The binder covered a surface of a GNAT family N-acetyltransferase made up of the target's N-terminal strand, the face of a helix and a neighbouring hydrophobic patch. It was a minibinder of 94 residues. None of the binders described here was made or assayed, and all structures and binding outcomes were computed.

Target sequence: MMATLIRRATADDAARIGAIARAAYAKYVSRIGREPAPMVADFAGHIAAEHVVVVKTAGVVDGYMVAWAETDAYFVDNIAVGPARQGRGLGRKLMAHAADEAKRRHLPAIRLYTNAAMTENLSMYAHMEFIETHRVVEKGFARVYMRWTVPAGEK

Starting binder sequence: MSEIERLKAEIRELQRRFLAAEDDPEEQERLAEELLARFRALKEAQIAAGEFKAEPDPFGDEEGGESIAQIESSDGRYYLSYTDADGYVWYLDP

A model of the two together, with the target as the first chain:
């Protein structure tokens, strides 16, 4: 599919978003020993706060991003693409949207974290030129924080 | 009206129809092909006029291929992102 739509999520999207999160993160349950935070997240609350966008192709929601502005970065809380649609650049399109939002808000960076056991994500973000900033245990999860700096020509 | 301005107007009209067809995937696919054709023509016209400006896709170091994304900004307006076959991206604000 060559055309996508990224729009703010509505309450009608909540069930589909939850299903995508459960499908996309299911493989990490055995590695972590519990469900990752996105599998149990309050998507309805995030949608009401306008923190969620969805990506649609051919009339179907295939991915989502939960993100919001912080003082010094645009924070991406979680991002997922349904397993059947992975490898088609939808996650990169969502991240490009985060970069545009950071630029529009005059924020210097995108910041995110992933679990240390999600080694595929660590590799992917490093390929996108995210740089690890620190590691921390939060709420029993081993989290790796990473930062992508908005290019200087945009400041 | 210049060719560039005419192409931009056609793209905005196609974008409006694409958004209105959110629940009609066959119509969306057809409109997407028309949008791609217009962006290719716009790129050629901008190159010929010496006005072509595009950015590298900051996250586009994987599979190539043309694409269009229609994106709702936080103020509720939609803008278009076009990525060409070489991985450069540019935007058309409404």
């Amino acid at each position: 599919m060559m055309a996508t739509l990224i729009r703010r999520a509505t309450a009608d999207d909540a069930a589909r978003i939850g299903a995508i999160a459960r499908a996309a993160y299911a493989k990490y349950v055995s590695r972590i020993g519990r469900e990752p935070a996105p599998m149990v997240a309050d998507f309805a609350g995030h949608i009401a706060a306008e923190h969620v966008v969805v990506v649609k192709t051919a009339g179907v929601v295939d991915g989502y991003m939960v993100a919001w502005a912080e003082t010094d970065a645009y924070f991406v809380d979680n991002i997922a693409v349904g397993p059947a649609r992975q490898g088609r650049g939808l996650g990169r399109k969502l991240m490009a949207h985060a970069a545009d939002e950071a630029k529009r808000r005059h924020l210097p960076a995108i910041r995110l974290y992933t679990n240390a056991a999600m080694t595929e994500n660590l590799s992917m973000y490093a390929h996108m030129e995210f740089i690890e900033t620190h590691r921390v245990v939060e709420k029993g999860f081993a989290r790796v924080y990473m930062r992508w700096t908005v290019p200087a020509g945009e400041k | 009206m210049s060719e560039i301005e005419r192409l931009k107007a056609e793209i905005r009209e196609l974008q409006r129809r694409f958004l209105a067809a959110e629940d009609d995937p066959e119509e969306q696919e057809r409109l997407a092909e028309e949008l791609l054709a217009r962006f290719r023509a716009l790129k050629e016209a901008q190159i010929a006029a010496g006005e072509f400006k595009a950015e590298p896709d900051p996250f586009g170091d994987e599979e190539g291929g043309e694409s269009i994304a229609q994106i709702e900004s936080s103020d509720g307006r939609y803008y278009l992102s076009y990525t060409d076959a070489d991985g450069y991206v540019w935007y058309l604000d409404p």

The first design changed the binder's phenylalanine 59 to arginine. From a loop, Phe59 had rested against the target's Arg92, Met95, Ala96, Met128, Phe130 and Trp148, with a backbone hydrogen bond to Arg92. Set against the starting design, the variant ranked lower for predicted binding. It could not be placed reliably, and a positive charge presumably suited this mostly hydrophobic patch poorly.

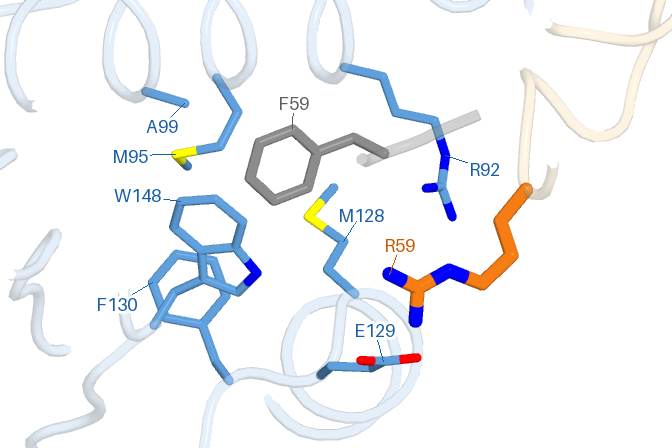
Phenylalanine 59 to arginine, overlaid on the earlier pose near target Met95, Phe130 and Trp148, with the old side chain gray, the new one orange and target residues blue. Each close-up shows one of several predicted models, with close polar atoms joined by dashes; only those that persist from model to model count as bonds in the text.

The next design combined phenylalanine 59 to tyrosine with glutamate 66 to arginine, at a loop position that had only grazed the target's Met2. Its predicted binding was worse than that of the starting design. Its position on the target was uncertain, and the effects of the two replacements could not be separated here.

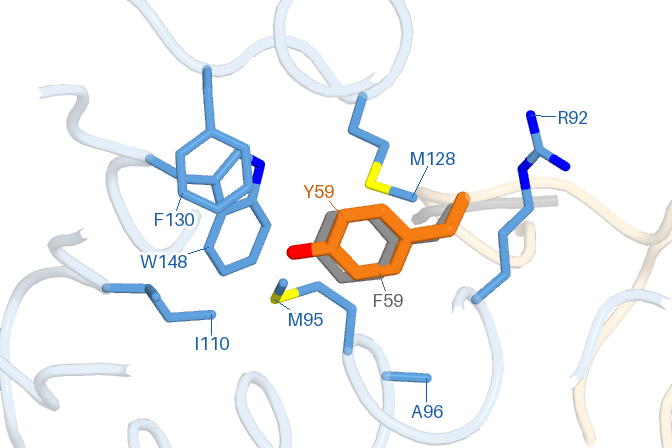
Phenylalanine 59 to tyrosine, with target Met95, Met128, Phe130 and Trp148.

Phenylalanine 59 to isoleucine was then paired with serine 67 to tryptophan. Ser67, in the binder's first strand, had formed a hydrogen bond with the target's Lys93. With these replacements, the binder was expected to bind less strongly. No dependable pose emerged. Isoleucine may have covered the patch less well than a flat ring, or tryptophan may have crowded a polar contact.

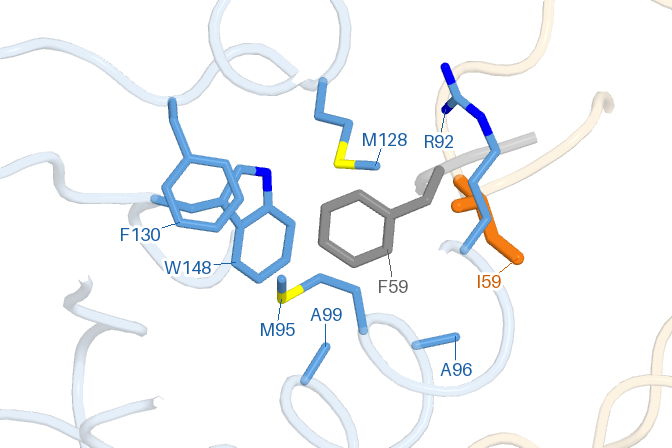
Phenylalanine 59 to isoleucine, overlaid on the earlier pose near target Met95, Phe130 and Trp148.

Serine 67 to alanine came with glutamine 70 to aspartate. Gln70 had joined the binder's first strand to the target's through backbone hydrogen bonds with Thr4 and Ile6. The variant was predicted to bind more weakly. Its placement was unresolved, but alanine lacks the hydroxyl that met target Lys93, and aspartate is generally a poor strand former, so either could have contributed.

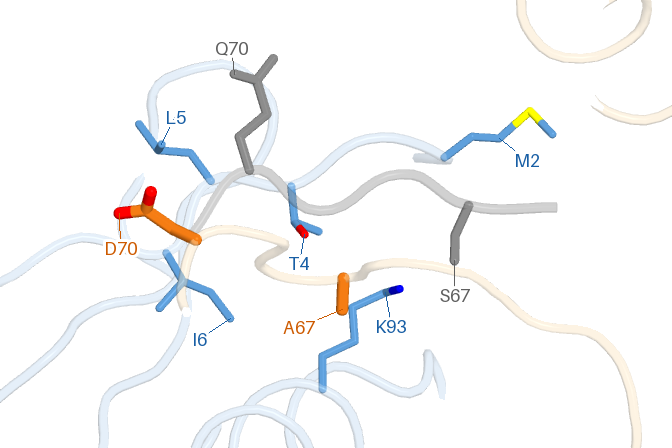
Glutamine 70 to aspartate and serine 67 to alanine, overlaid on the earlier pose near target Thr4, Ile6 and Lys93.

Another design changed two loop residues, glutamate 22 to leucine and serine 74 to tyrosine. Glu22 had lain against the target's Leu5 and formed salt bridges with Arg7 and Lys56, while Ser74 had hydrogen-bonded to target Arg104. Modelled recognition of the target was poorer than in the starting design. The complex was not clearly defined. Losing the acid, or adding bulk at position 74, was a plausible cause.

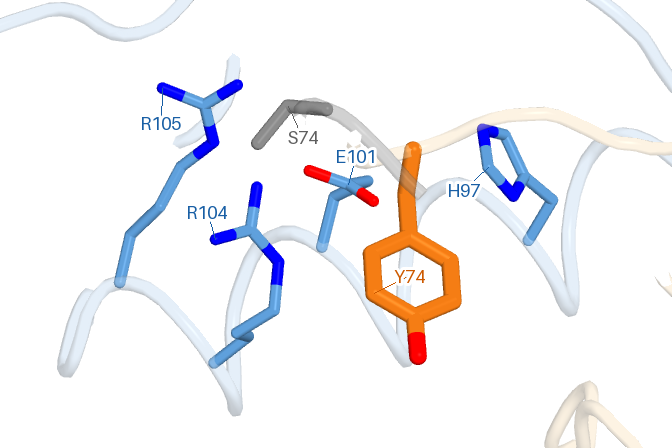
Serine 74 to tyrosine, overlaid on the earlier pose near target Glu101, Arg104 and Arg105.

Phenylalanine 59 to arginine returned alongside glutamate 62 to leucine, at a loop residue that had brushed the target's Arg92. Compared with the starting design, this variant ranked lower for computed binding. Again no pose could be trusted. Arg59 had already been unfavorable alone, so little was learned about Leu62.

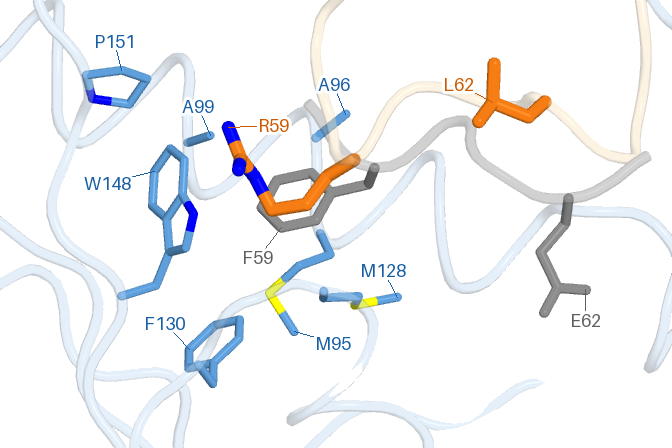
Phenylalanine 59 to arginine and glutamate 62 to leucine, with target Met95, Met128, Phe130 and Trp148.

Isoleucine 68 to valine was tried with tyrosine 91 to leucine. The backbone of Ile68 had paired with the target's Met2 and Thr4, and Tyr91, in the binder's third strand, had touched and hydrogen-bonded to target Asp100. Predicted binding was worse than that of the starting design. The pose was doubtful. Leucine has no hydroxyl to offer Asp100, although the shorter valine may also have mattered.

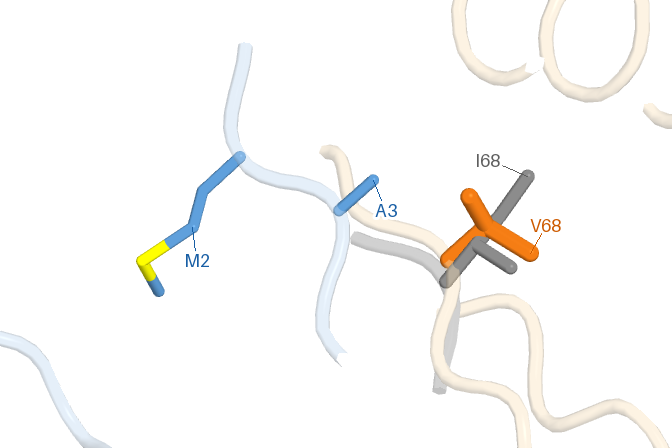
Isoleucine 68 to valine, with target Met2 and Ala3.

Valine 89 to arginine altered a third-strand residue that had made no lasting contact with the target. With this replacement, the binder was expected to bind more strongly. Arg89 formed a salt bridge with the target's Asp100, probably because its long, positive side chain reached an acid that valine could not. Elsewhere, binder Asp23, Gln70 and Ser74 gained contacts with target Lys56, Leu5 and Glu101, respectively. This became the best design so far.

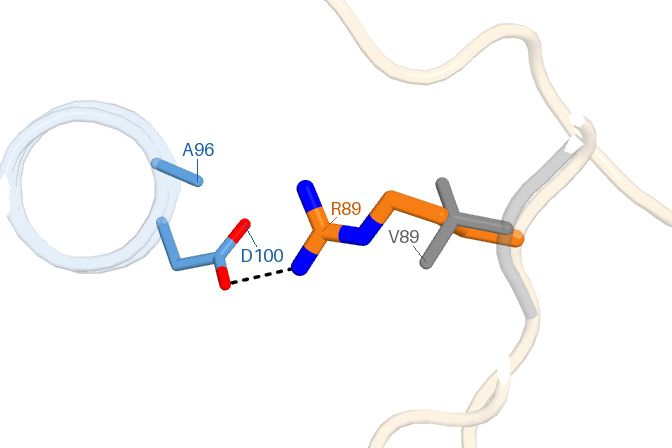
Valine 89 to arginine, with target Ala96 and Asp100.

On that background, glutamate 22 to phenylalanine was combined with arginine 89 to histidine. The old residues had made salt bridges, Glu22 with the target's Arg7 and Lys56, and Arg89 with Asp100. The variant was predicted to bind far less strongly. It had no convincing pose. Phenylalanine is uncharged and histidine is short and mostly neutral, so charge pairing was probably lost at both sites.

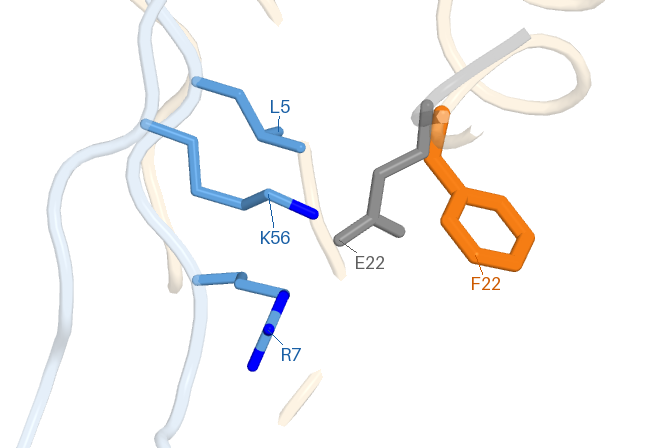
Glutamate 22 to phenylalanine, overlaid on the earlier pose near target Leu5, Arg7 and Lys56.

Proline 58 to valine changed a loop residue that had leaned on the target's Trp148. Computed recognition was poorer than in the best design so far. The binder's placement became uncertain. Proline may have both fitted against the tryptophan ring and stiffened the loop carrying Phe59.

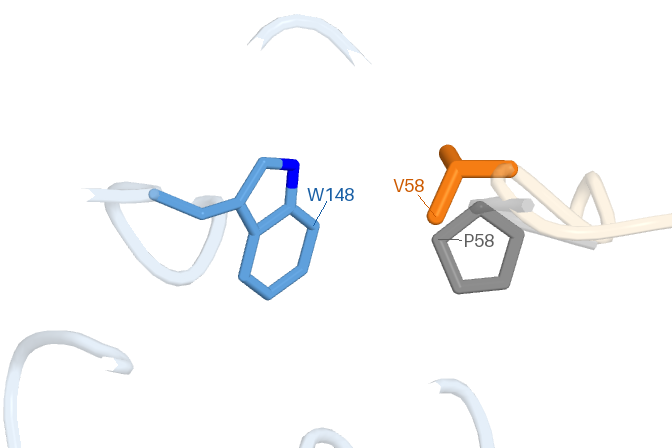
Proline 58 to valine, with target Trp148.

Serine 73 to aspartate changed a first-strand residue that had lightly touched the target's Glu101 and Arg104. Against the best design so far, the variant ranked higher for predicted binding. Asp73 settled against Arg104, and opposite charges probably helped, although no salt bridge was seen. The replacement was carried forward.

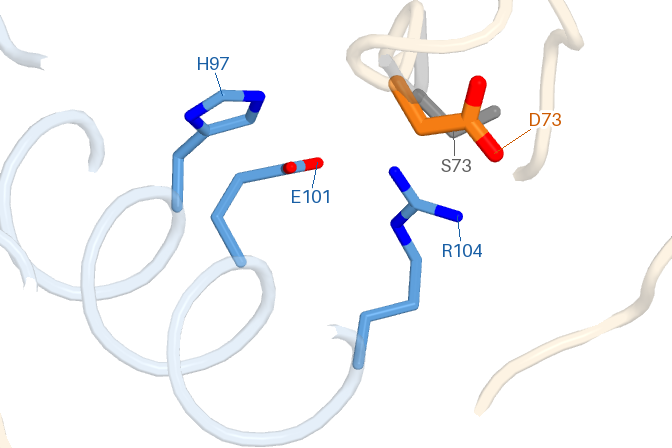
Serine 73 to aspartate, with target His97, Glu101 and Arg104.

Glutamine 70 to phenylalanine was paired with isoleucine 71 to tyrosine. Besides its backbone pairing, Gln70 had touched the target's Leu5, and Ile71 had lain against Ile6 and His97. Modelled binding was better than that of the best design so far, and both replacements were kept. The new residues retained the same partners. Binder Ala69 and Tyr79 gained packing with target Lys93 and Asp100, while Phe59 lost a contact with Ile110. A more hydrophobic neighbour may have suited Leu5, but neither replacement was tested alone.

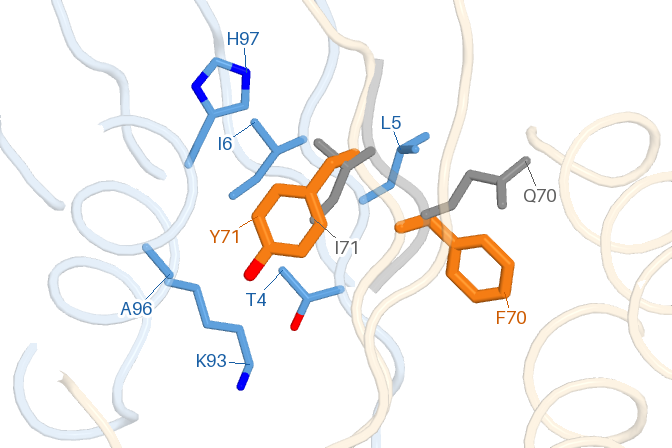
Glutamine 70 to phenylalanine and isoleucine 71 to tyrosine, with target Leu5, Ile6 and His97.

Alanine 32 to valine, in the binder's second helix, came with glutamate 66 to isoleucine. Both old residues had skimmed the target's Met1, and Ala32 had also grazed Ala3. So changed, the binder was expected to bind much less strongly. Val32 remained peripheral and Ile66 packed against Met1, but hydrogen bonds from binder Glu72 to target His97 and from Ser74 to Arg105 disappeared. The strand may have shifted, though the contacts did not explain so large a drop.

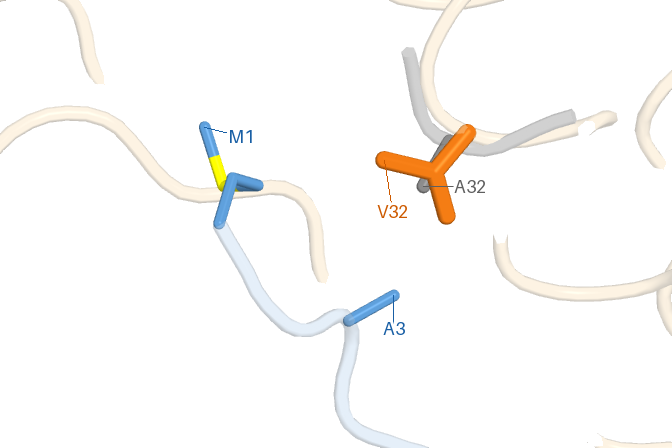
Alanine 32 to valine, with target Met1 and Ala3.

Phenylalanine 52 to methionine altered a loop residue with no persistent target contact. The variant was predicted to bind about as strongly as the best design so far. Met52 also stayed clear of the target, which likely explained the indifference, and it was not retained.

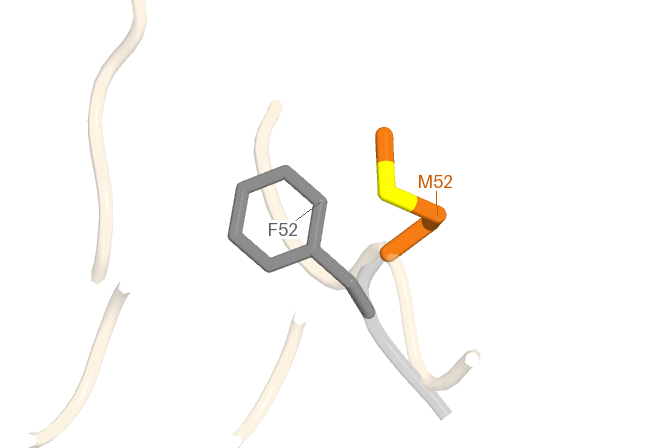
Phenylalanine 52 to methionine, with no target residue near enough to be drawn.

Phenylalanine 59 to tyrosine was then tried alone, where the ring had occupied the target's hydrophobic patch. Predicted recognition was poorer than in the best design so far. Tyr59 stayed in the patch and touched target Ala99, but lost Phe130 and the backbone hydrogen bond to Arg92. Binder Pro58 also came away from Trp148. The added hydroxyl apparently disturbed a close, nonpolar fit.

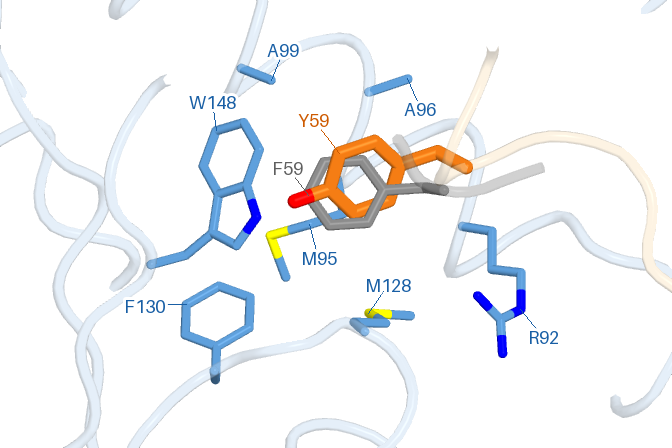
Phenylalanine 59 to tyrosine, with target Arg92, Ala99, Phe130 and Trp148.

Tyrosine 71 to aspartate changed the residue lying against the target's Ile6 and His97. Relative to the best design so far, the variant ranked higher for computed binding, and it was carried forward. Asp71 still touched Ile6 and now hydrogen-bonded to His97, which may have outweighed the like charge of nearby target Asp100. Binder Ile68 regained its backbone bond with Met2, while Ala69 lost its contact with Lys93 and Glu72 its bond to His97.

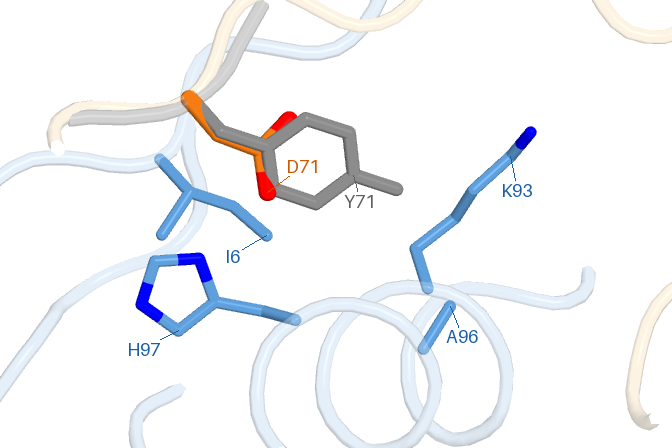
Tyrosine 71 to aspartate, with target Ile6, Lys93 and His97.

Glutamate 29 to arginine was combined with phenylalanine 70 to leucine. Glu29, in the second helix, had made no regular target contact, while Phe70 had paired with the target's Thr4 and Ile6 and touched Leu5. Predicted binding was better than that of the best design so far, and both replacements were kept. Arg29 stayed off the interface and Leu70 preserved the old contacts. Binder Glu22 and Asp23 regained contacts with target Lys56, as did Tyr78 with Arg7. The smaller leucine may have let these residues settle closer, but its effect was not isolated.

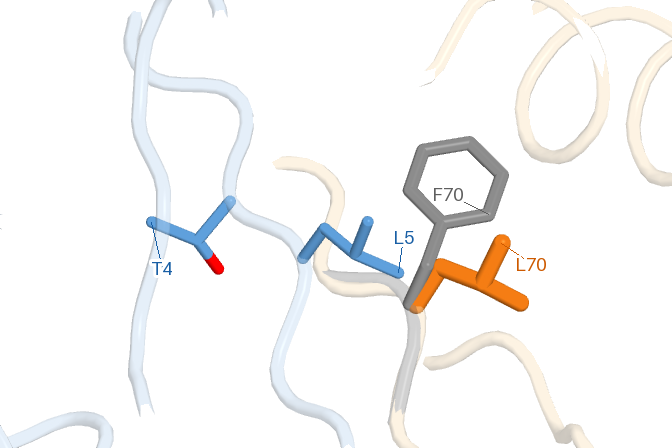
Phenylalanine 70 to leucine, with target Thr4 and Leu5.

That design was the best overall, carrying Arg29, Leu70, Asp71, Asp73 and Arg89. It ranked far above the start for predicted binding, and its interface was modelled with confidence.

Final binder sequence: MSEIERLKAEIRELQRRFLAAEDDPEEQRRLAEELLARFRALKEAQIAAGEFKAEPDPFGDEEGGESIALDEDSDGRYYLSYTDADGYRWYLDP

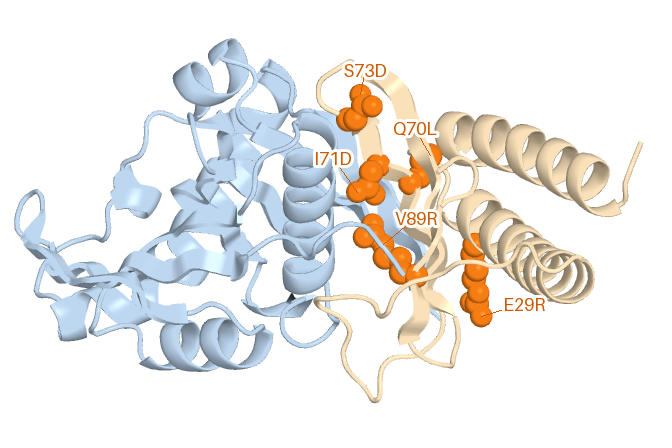
The whole final complex, with the target pale blue, the binder pale orange and side chains that differ from the start shown as orange spheres.

The predictions favored a binder strand whose backbone, at positions 66, 68, 70 and 72, paired with the target's Met2, Thr4 and Ile6, with a hydrophobic residue at 70 beside target Leu5. They also favored Pro58 and Phe59 on the patch around target Met95, Met128, Phe130 and Trp148. Around these anchors, the preferred side chains were polar or charged: Glu22 for target Arg7 and Lys56, Ser67 for Lys93, Asp71 for His97, Asp73 and Ser74 near Arg104, and Arg89 and Tyr91 for Asp100.

The clearest replacements to avoid were arginine or tyrosine at binder position 59 and valine at 58. Hydrophobic residues at 22, aspartate at 70, valine at 32, replacements of Glu66 and the loss of Ser67, Ser74 or Tyr91 all appeared in designs predicted to bind more weakly, but only in pairs, so those cautions were less certain.